Target: ribonuclease Z from Flavobacteriaceae.

Target sequence: MEITRKDNYSILTYDSGDMADFATYLTKHHTDFEKDNVIVDVLDHGDLDVKELLMFLEISDLHRANKRSFVIASNPVSVENLPQELMIAPTLREAEDIINMEELERELGF

Starting binder: SRRRRRRRSRKQLFRKRTLKRFFNRLKEFAGDDDEAVQEVEEMLEDLEDGDLGDDIYREILRRIIEIFKEIREARREEEDDQ

The predicted pose of the binder on its target:
């Protein structure tokens, strides 16, 4: 896992290994990132299915409970059966756009 | 080709999902009758069956961002008056 820190968020880049192990690692170590808005970059893995995306739902819920953004940068095969709270963007630029929008929402009281 | 077309379709689905989510939040803040909210709603309805290219997606998103920033500035002015 590669970590890239920006002013307003951190990018956690998948580099190799089992996707389930990666999602489990992030959930187990969520306190290392709980104060940051996070982009999880899995674009190099190729097309994820819904089952693989749902592996990140627990860490996503933990981040949102802490009033921080969690966005998966992925180009998955389908939107069906994905919870609305699981934020997915097909590029890093669009993931950044989501974080910026969510920061504005939080400032307004969401 | 068919694979290239399917990939564009999936990207458009997620773009529409993202815009809908933020538009629904905007409606909660400003109200359904707000003039700027109605403007964005018309843009989204015009695109419901169309392709969301990068330029059109960013234009709509930028407009939503502008409206949120206007709401934020109006609230800051009200807080200063209290």
């Amino acid at each position: 896992m590669e970590i890239t820190r920006k002013d307003n968020y951190s990018i956690l880049t998948y580099d190799s290994g089992d996707m389930a192990d990666f999602a489990t690692y992030l959930t187990k170590h969520h306190t290392d990132f709980e104060k940051d808005n996070v982009i999880v970059d899995v674009l190099d893995h190729g097309d994820l299915d819904v089952k693989e995306l749902l592996m990140f739902l627990e860490i996503s819920d933990l981040h949102r409970a802490n009033k921080r953004s969690f966005v998966i940068a992925s180009n998955p095969v389908s939107v069906e059966n994905l919870p609305q709270e699981l934020m997915i963007a097909p590029t890093l630029r669009e993931a950044e756009d989501i974080i910026n929008m969510e920061e504005l929402e939080r400032e307004l009281g969401f | 080709s068919r694979r290239r077309r399917r990939r564009r379709s999936r990207k458009q689905l997620f773009r529409k999902r993202t815009l809908k989510r933020f538009f629904n939040r905007l409606k909660e803040f400003a109200g359904d009758d707000d003039e700027a909210v109605q403007e964005v709603e018309e843009m989204l309805e015009d695109l419901e069956d169309g392709d969301l290219g990068d330029d059109i997606y960013r234009e709509i998103l930028r407009r939503i961002i502008e409206i949120f920033k206007e709401i934020r500035e109006a609230r800051r002015e009200e807080e200063d008056d209290q």

All structures and outcomes here were computed predictions of the interface, and none was checked by experiment.

The binder mutant p.Arg17Ala/p.Arg58Tyr scored below the starting design, which remained the baseline. In binder helix 1, alanine lost the hydrogen bonds from Arg17 to the backbone of target Pro83 and Leu86. In helix 3, Tyr58 gave up a salt bridge with target Asp97, although it relieved a like-charge pairing with Arg93 and hydrogen-bonded to Thr91. The lost polar contacts probably outweighed the gains, but neither change was tested alone.

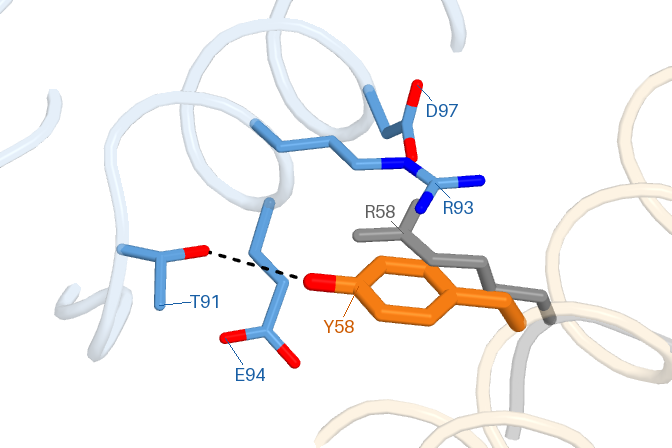
p.Arg58Tyr beside target Thr91, Arg93, Glu94 and Asp97, with the old side chain gray, the new one orange and target residues blue. Throughout, dashed lines are the polar contacts of just the one model drawn; the discussion ignores those that don't recur across predictions.

The mutant p.Arg25Lys/p.Arg76Leu was predicted to be neutral and was not kept. Binder Lys25 preserved a positive charge against target Glu105 but no longer reached Phe110, suggesting that this contact was dispensable. Binder position 76 had no lasting contact with the target before or after.

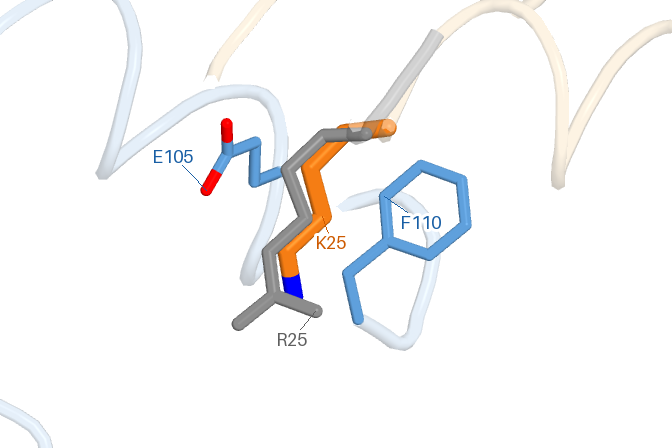
p.Arg25Lys with target Glu105 and Phe110.

p.Lys11Arg/p.Glu28Gln scored about level with the baseline and was set aside. Binder Arg11 lay against target Pro90, as the lysine had, and added a hydrogen bond to Asn75, while binder Gln28 only grazed target Phe110. Polar groups must shed water to pair up, which may be why the new bond brought no evident benefit.

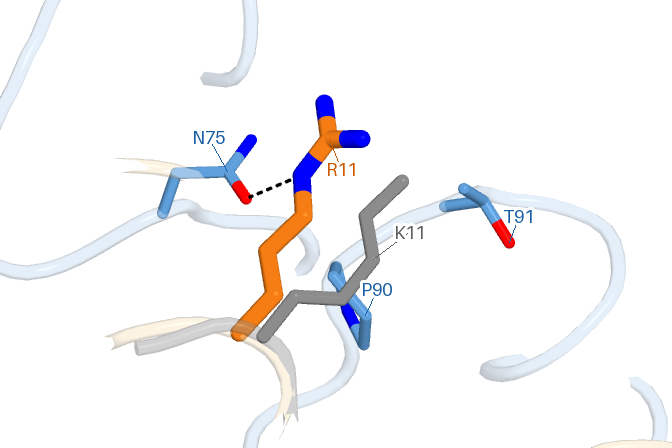
p.Lys11Arg near target Asn75, Pro90 and Thr91.

With p.Arg10Glu/p.Tyr57Leu, predicted binding was essentially unchanged, and the baseline stood. Binder Arg10 had formed a salt bridge with target Asp47, hydrogen-bonded to the Pro76 backbone and rested on Val77; glutamate merely leaned on Pro76. Binder Leu57 met target Glu94 as the tyrosine had. Tolerance of a charge reversal suggested that the Asp47 bridge contributed little.

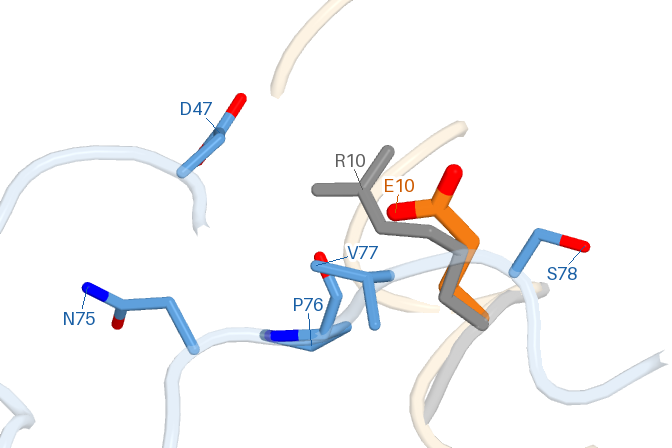
p.Arg10Glu with target Asp47 and the loop from Asn75 to Ser78.

The changes p.Leu61Ala/p.Arg75Pro were neutral by the score and were dropped. Binder Leu61 had sat against target Asp97 and Met101, whereas alanine only brushed Asp97, and binder Phe68 also lost touch with Met101. Proline, usually disruptive in a helix, removed a marginal contact with target Leu108. The contacts did not explain why the thinner packing went unpenalized.

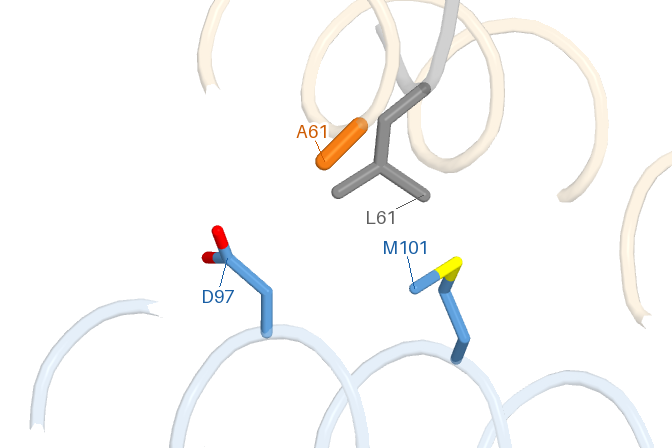
p.Leu61Ala opposite target Asp97 and Met101.

p.Arg7Thr/p.Arg58Asp scored much like the baseline and did not replace it. Binder Asp58 formed a salt bridge with target Arg93 but lay near the like charge of Asp97, the mirror image of the arginine's situation. With opposite charges side by side on the target, attraction and repulsion plausibly offset each other either way. Binder position 7 still only skimmed target Asn75.

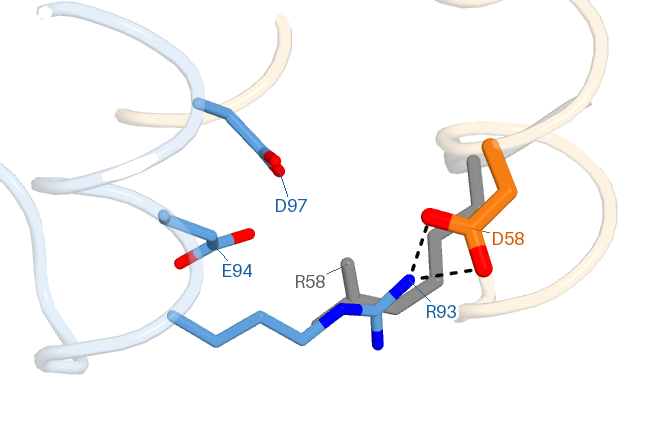
p.Arg58Asp with target Arg93, Glu94 and Asp97.

The mutant p.Thr18Arg/p.Ile64Tyr was predicted to be strongly deleterious and was rejected. Binder Thr18 had rested on target Ile98, and binder Ile64 had lightly touched target Met101. The mutant could not be placed reliably on the target, so its contacts were unknown. Larger, more polar side chains may have crowded this hydrophobic patch or disturbed the binder's own fold, and either change could have been responsible.

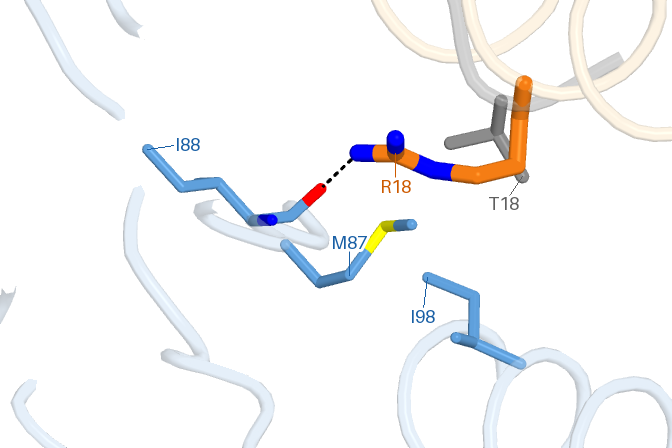
p.Thr18Arg with target Met87, Ile88 and Ile98.

p.Leu61Phe/p.Ile65Phe was predicted to bind far more tightly and became the baseline. Binder Phe61 retained the leucine's contacts with target Asp97 and Met101, while binder Phe65 spread beyond target Met101 to Asn100 and Leu104. The rings, a helical turn apart, probably covered the target helix more fully, and methionine's flexible, sulfur-containing side chain tends to pack well against aromatics. The gain came despite binder Arg10 losing its hydrogen bond to the backbone of target Pro76.

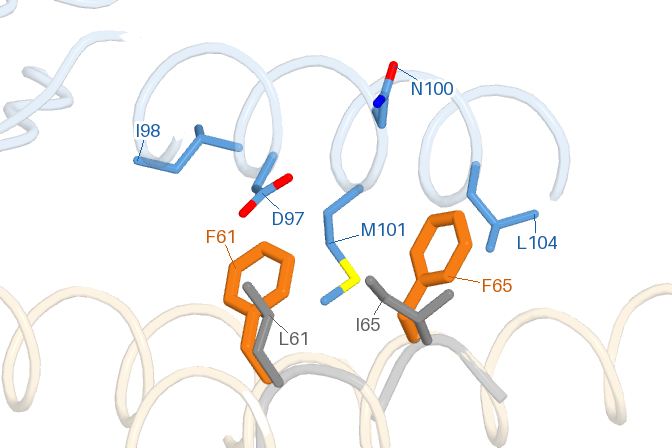
p.Leu61Phe/p.Ile65Phe along target Asp97, Ile98, Asn100, Met101 and Leu104.

p.Arg7Gln/p.Phe14Ile scored above that baseline, and both changes were carried forward. Gln7, in a binder loop, hydrogen-bonded to target Asn75, where arginine had held no stable contact. Binder Ile14 stayed on target Pro76 and Ile88 but exchanged Val79 for Pro90, and binder Arg75 settled against target Leu108. The new bond or a closer fit of the branched side chain among the target's loops could have accounted for the improvement.

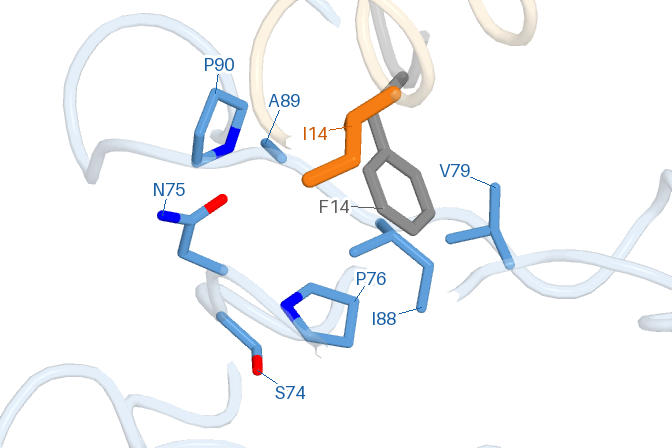
p.Phe14Ile among target Pro76, Val79, Ile88 and Pro90.

The mutant p.Phe22His/p.Phe29Leu was superior by the score and took over as the baseline. Binder Phe22 had touched target Met87, Ile98 and Met101, but also the acidic Glu102 and Glu105. Histidine kept Met101 and hydrogen-bonded to Glu105, so a polar ring may have better suited this border between greasy and charged surface. Binder Leu29 preserved the packing with target Leu108 and Phe110. Nearby, binder Arg21 traded its salt bridges to those glutamates for a hydrogen bond to the backbone of target Gln84. The share of each change was unresolved.

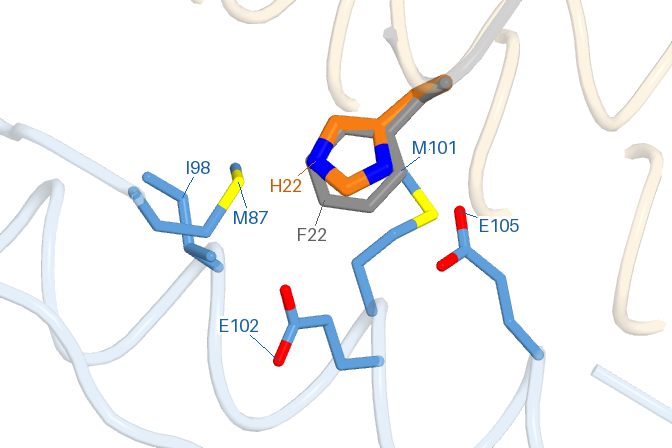
p.Phe22His with target Met87, Ile98, Met101, Glu102 and Glu105.

p.Arg25Tyr/p.Lys69Arg made no appreciable difference to the score and was not adopted. Binder Tyr25 still lay against target Glu105 and Phe110, though without the arginine's salt bridge to Glu105, implying that charge was not essential there. The conservative change at binder position 69 maintained contact with target Leu104.

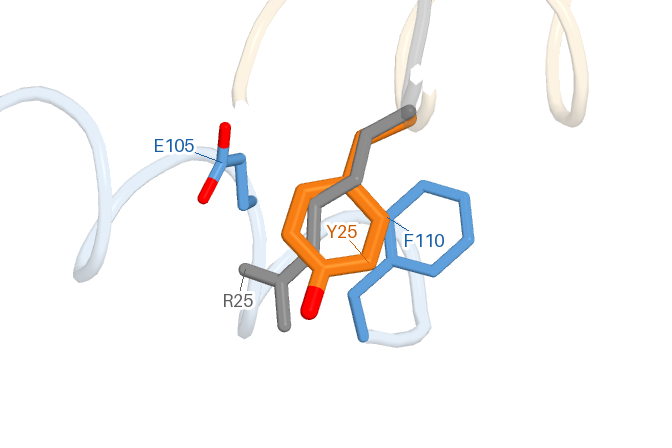
p.Arg25Tyr beside target Glu105 and Phe110.

For p.Phe68Leu/p.Lys69Tyr the prediction was neutral, leaving the baseline in place. Binder Leu68 held on to target Leu104 and Leu108 but fell short of Met101 and Glu105, and binder Tyr69 scarcely reached Leu104. Binder Arg72 gained packing against target Glu107. A smaller hydrophobic residue seemed sufficient opposite the target's leucines.

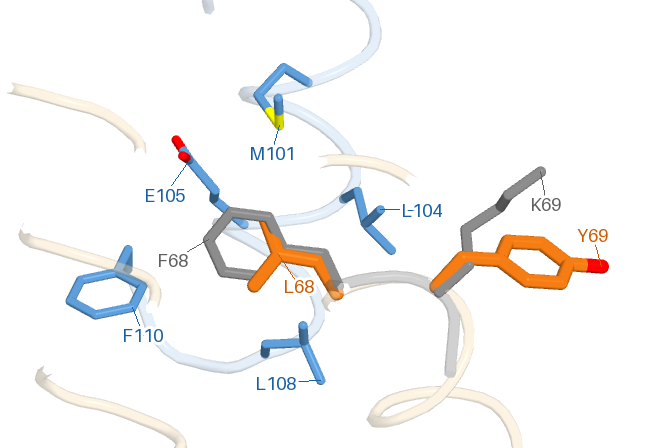
p.Phe68Leu/p.Lys69Tyr with target Met101, Leu104, Glu105, Leu108 and Phe110.

p.Arg10Ile/p.Phe68Thr scored on a par with the baseline and was not retained. Binder Ile10 abandoned target Asp47 and Val77 to lie along Pro76, Ser78 and Val79. Of the phenylalanine's broad footprint, binder Thr68 kept only target Leu104. New packing on the loop may have balanced the losses on the helix, or both may have mattered little.

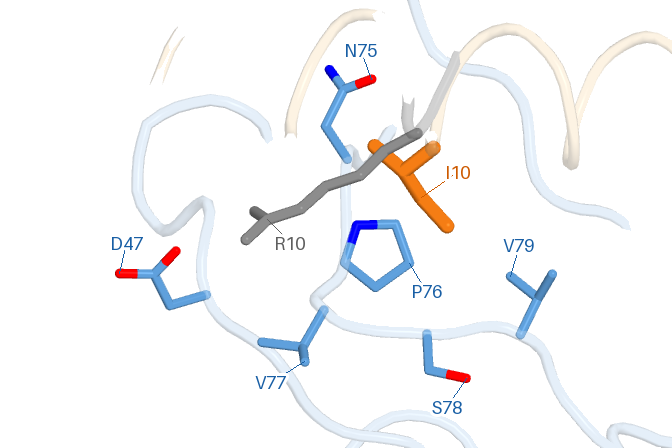
p.Arg10Ile with target Asp47 and the loop from Asn75 to Val79.

The mutant p.Arg10Ile/p.Asp54Glu was also predicted to be neutral, and the baseline held. Binder Ile10 again met target Pro76, Ser78 and Val79. Binder Glu54 approached the like charge of target Glu94, whereas the shorter aspartate had made no persistent contact. Isoleucine thus appeared tolerated in both pairings, although its partner changes could have masked a benefit.

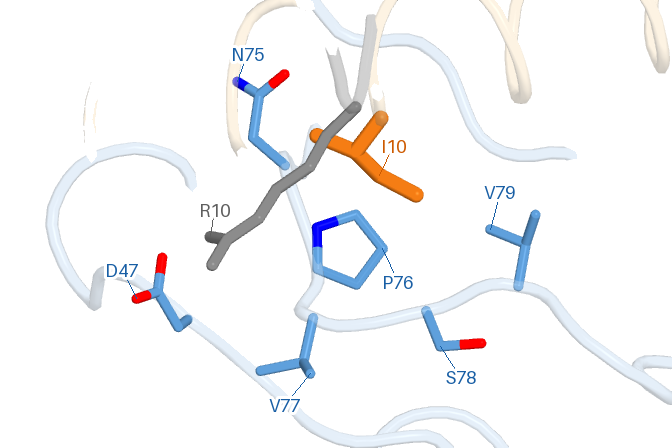
p.Arg10Ile near target Asp47, Pro76, Val77, Ser78 and Val79.

p.Glu28Val/p.Phe65Glu was predicted to bind about as tightly as the baseline and was passed over. Binder Val28 touched target Phe110 as the glutamate had. Binder Glu65 lost target Asn100 but still lay against Met101 and Leu104, presumably through its methylene groups. This hinted that the earlier large gain owed more to binder Phe61 than to Phe65, though no mutant isolated either.

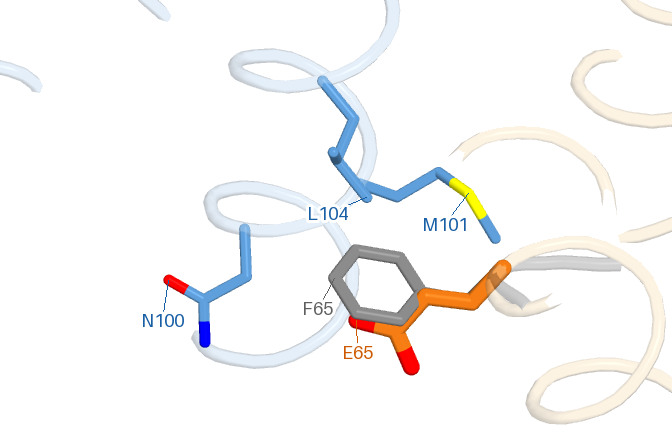
p.Phe65Glu opposite target Asn100, Met101 and Leu104.

By the score, p.Lys11Asn/p.His22Arg was roughly equivalent to the baseline, which was kept. Binder Asn11 stayed on target Pro90 and added a hydrogen bond to Asn75. Binder Arg22 retained target Met101 and replaced the histidine's hydrogen bond with salt bridges to Glu102 and Glu105. The cost of desolvating and ordering a long, charged side chain may have cancelled that attraction.

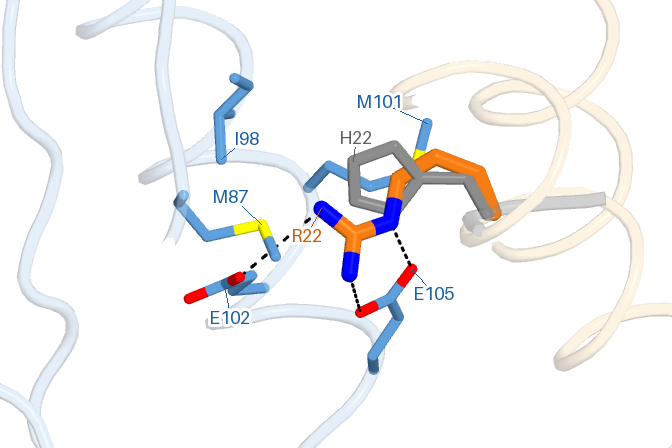
p.His22Arg among target Met87, Ile98, Met101, Glu102 and Glu105.

p.Arg10Val/p.Arg25Leu scored close to the baseline and was not carried forward. Binder Val10 rested on target Pro76 and Ser78 instead of Asp47 and Val77, while binder Leu25 remained against target Glu105 and Phe110. Binder Ile14 shifted from target Pro90 to Val79. Both arginines' salt bridges were gone, again suggesting that nonpolar packing served about as well at these positions.

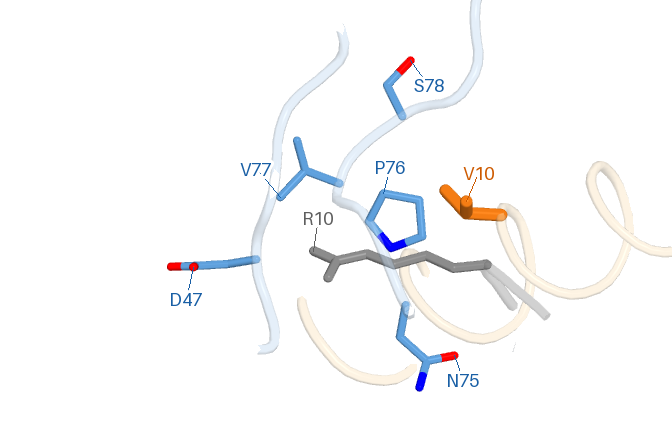
p.Arg10Val with target Asp47 and the loop from Asn75 to Ser78.

The best design carried p.Arg7Gln/p.Phe14Ile/p.Phe22His/p.Phe29Leu/p.Leu61Phe/p.Ile65Phe. It scored far above the starting binder, and its interface was predicted with confidence.

Final binder: SRRRRRQRSRKQLIRKRTLKRHFNRLKELAGDDDEAVQEVEEMLEDLEDGDLGDDIYREIFRRIFEIFKEIREARREEEDDQ

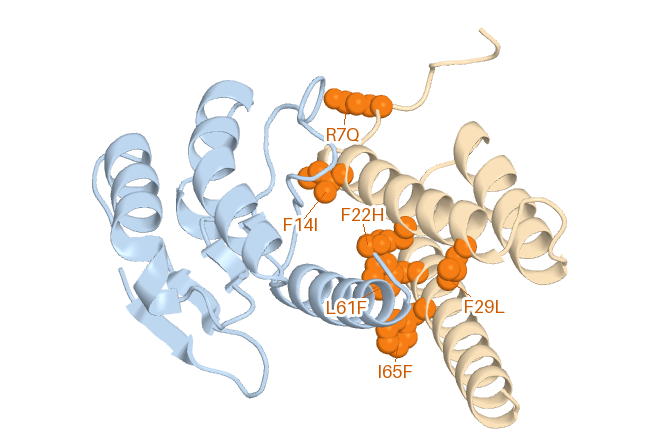
The final complex, with the target pale blue, the binder pale orange and side chains that differ from the start as orange spheres.

Overall, the predictions favored a binder that covered the nonpolar stripe of target Ile98, Met101, Leu104 and Leu108. Phenylalanines at binder positions 61 and 65 together gave the largest gain, although 65 later accepted glutamate and 68 accepted smaller residues. At the target's loops, the favored pair was a branched hydrophobic Ile14 against Pro76, Ile88 and Pro90, with Gln7 hydrogen-bonding to Asn75. Toward the target's C terminus, it was a polar residue at binder position 22 that reached both Met101 and Glu105 (histidine, with arginine comparable), with leucine at 29 against target Leu108 and Phe110.

Binder positions 10, 11 and 25 tolerated varied side chains, and extra salt bridges brought no evident reward. The predictions favored keeping binder Arg17 as a hydrogen-bond donor to the target backbone and a compact Thr18 against target Ile98, though the evidence for each came from paired changes. The combinations to avoid were removing Arg17 along with Arg58 and, above all, placing bulky residues at binder positions 18 and 64 together.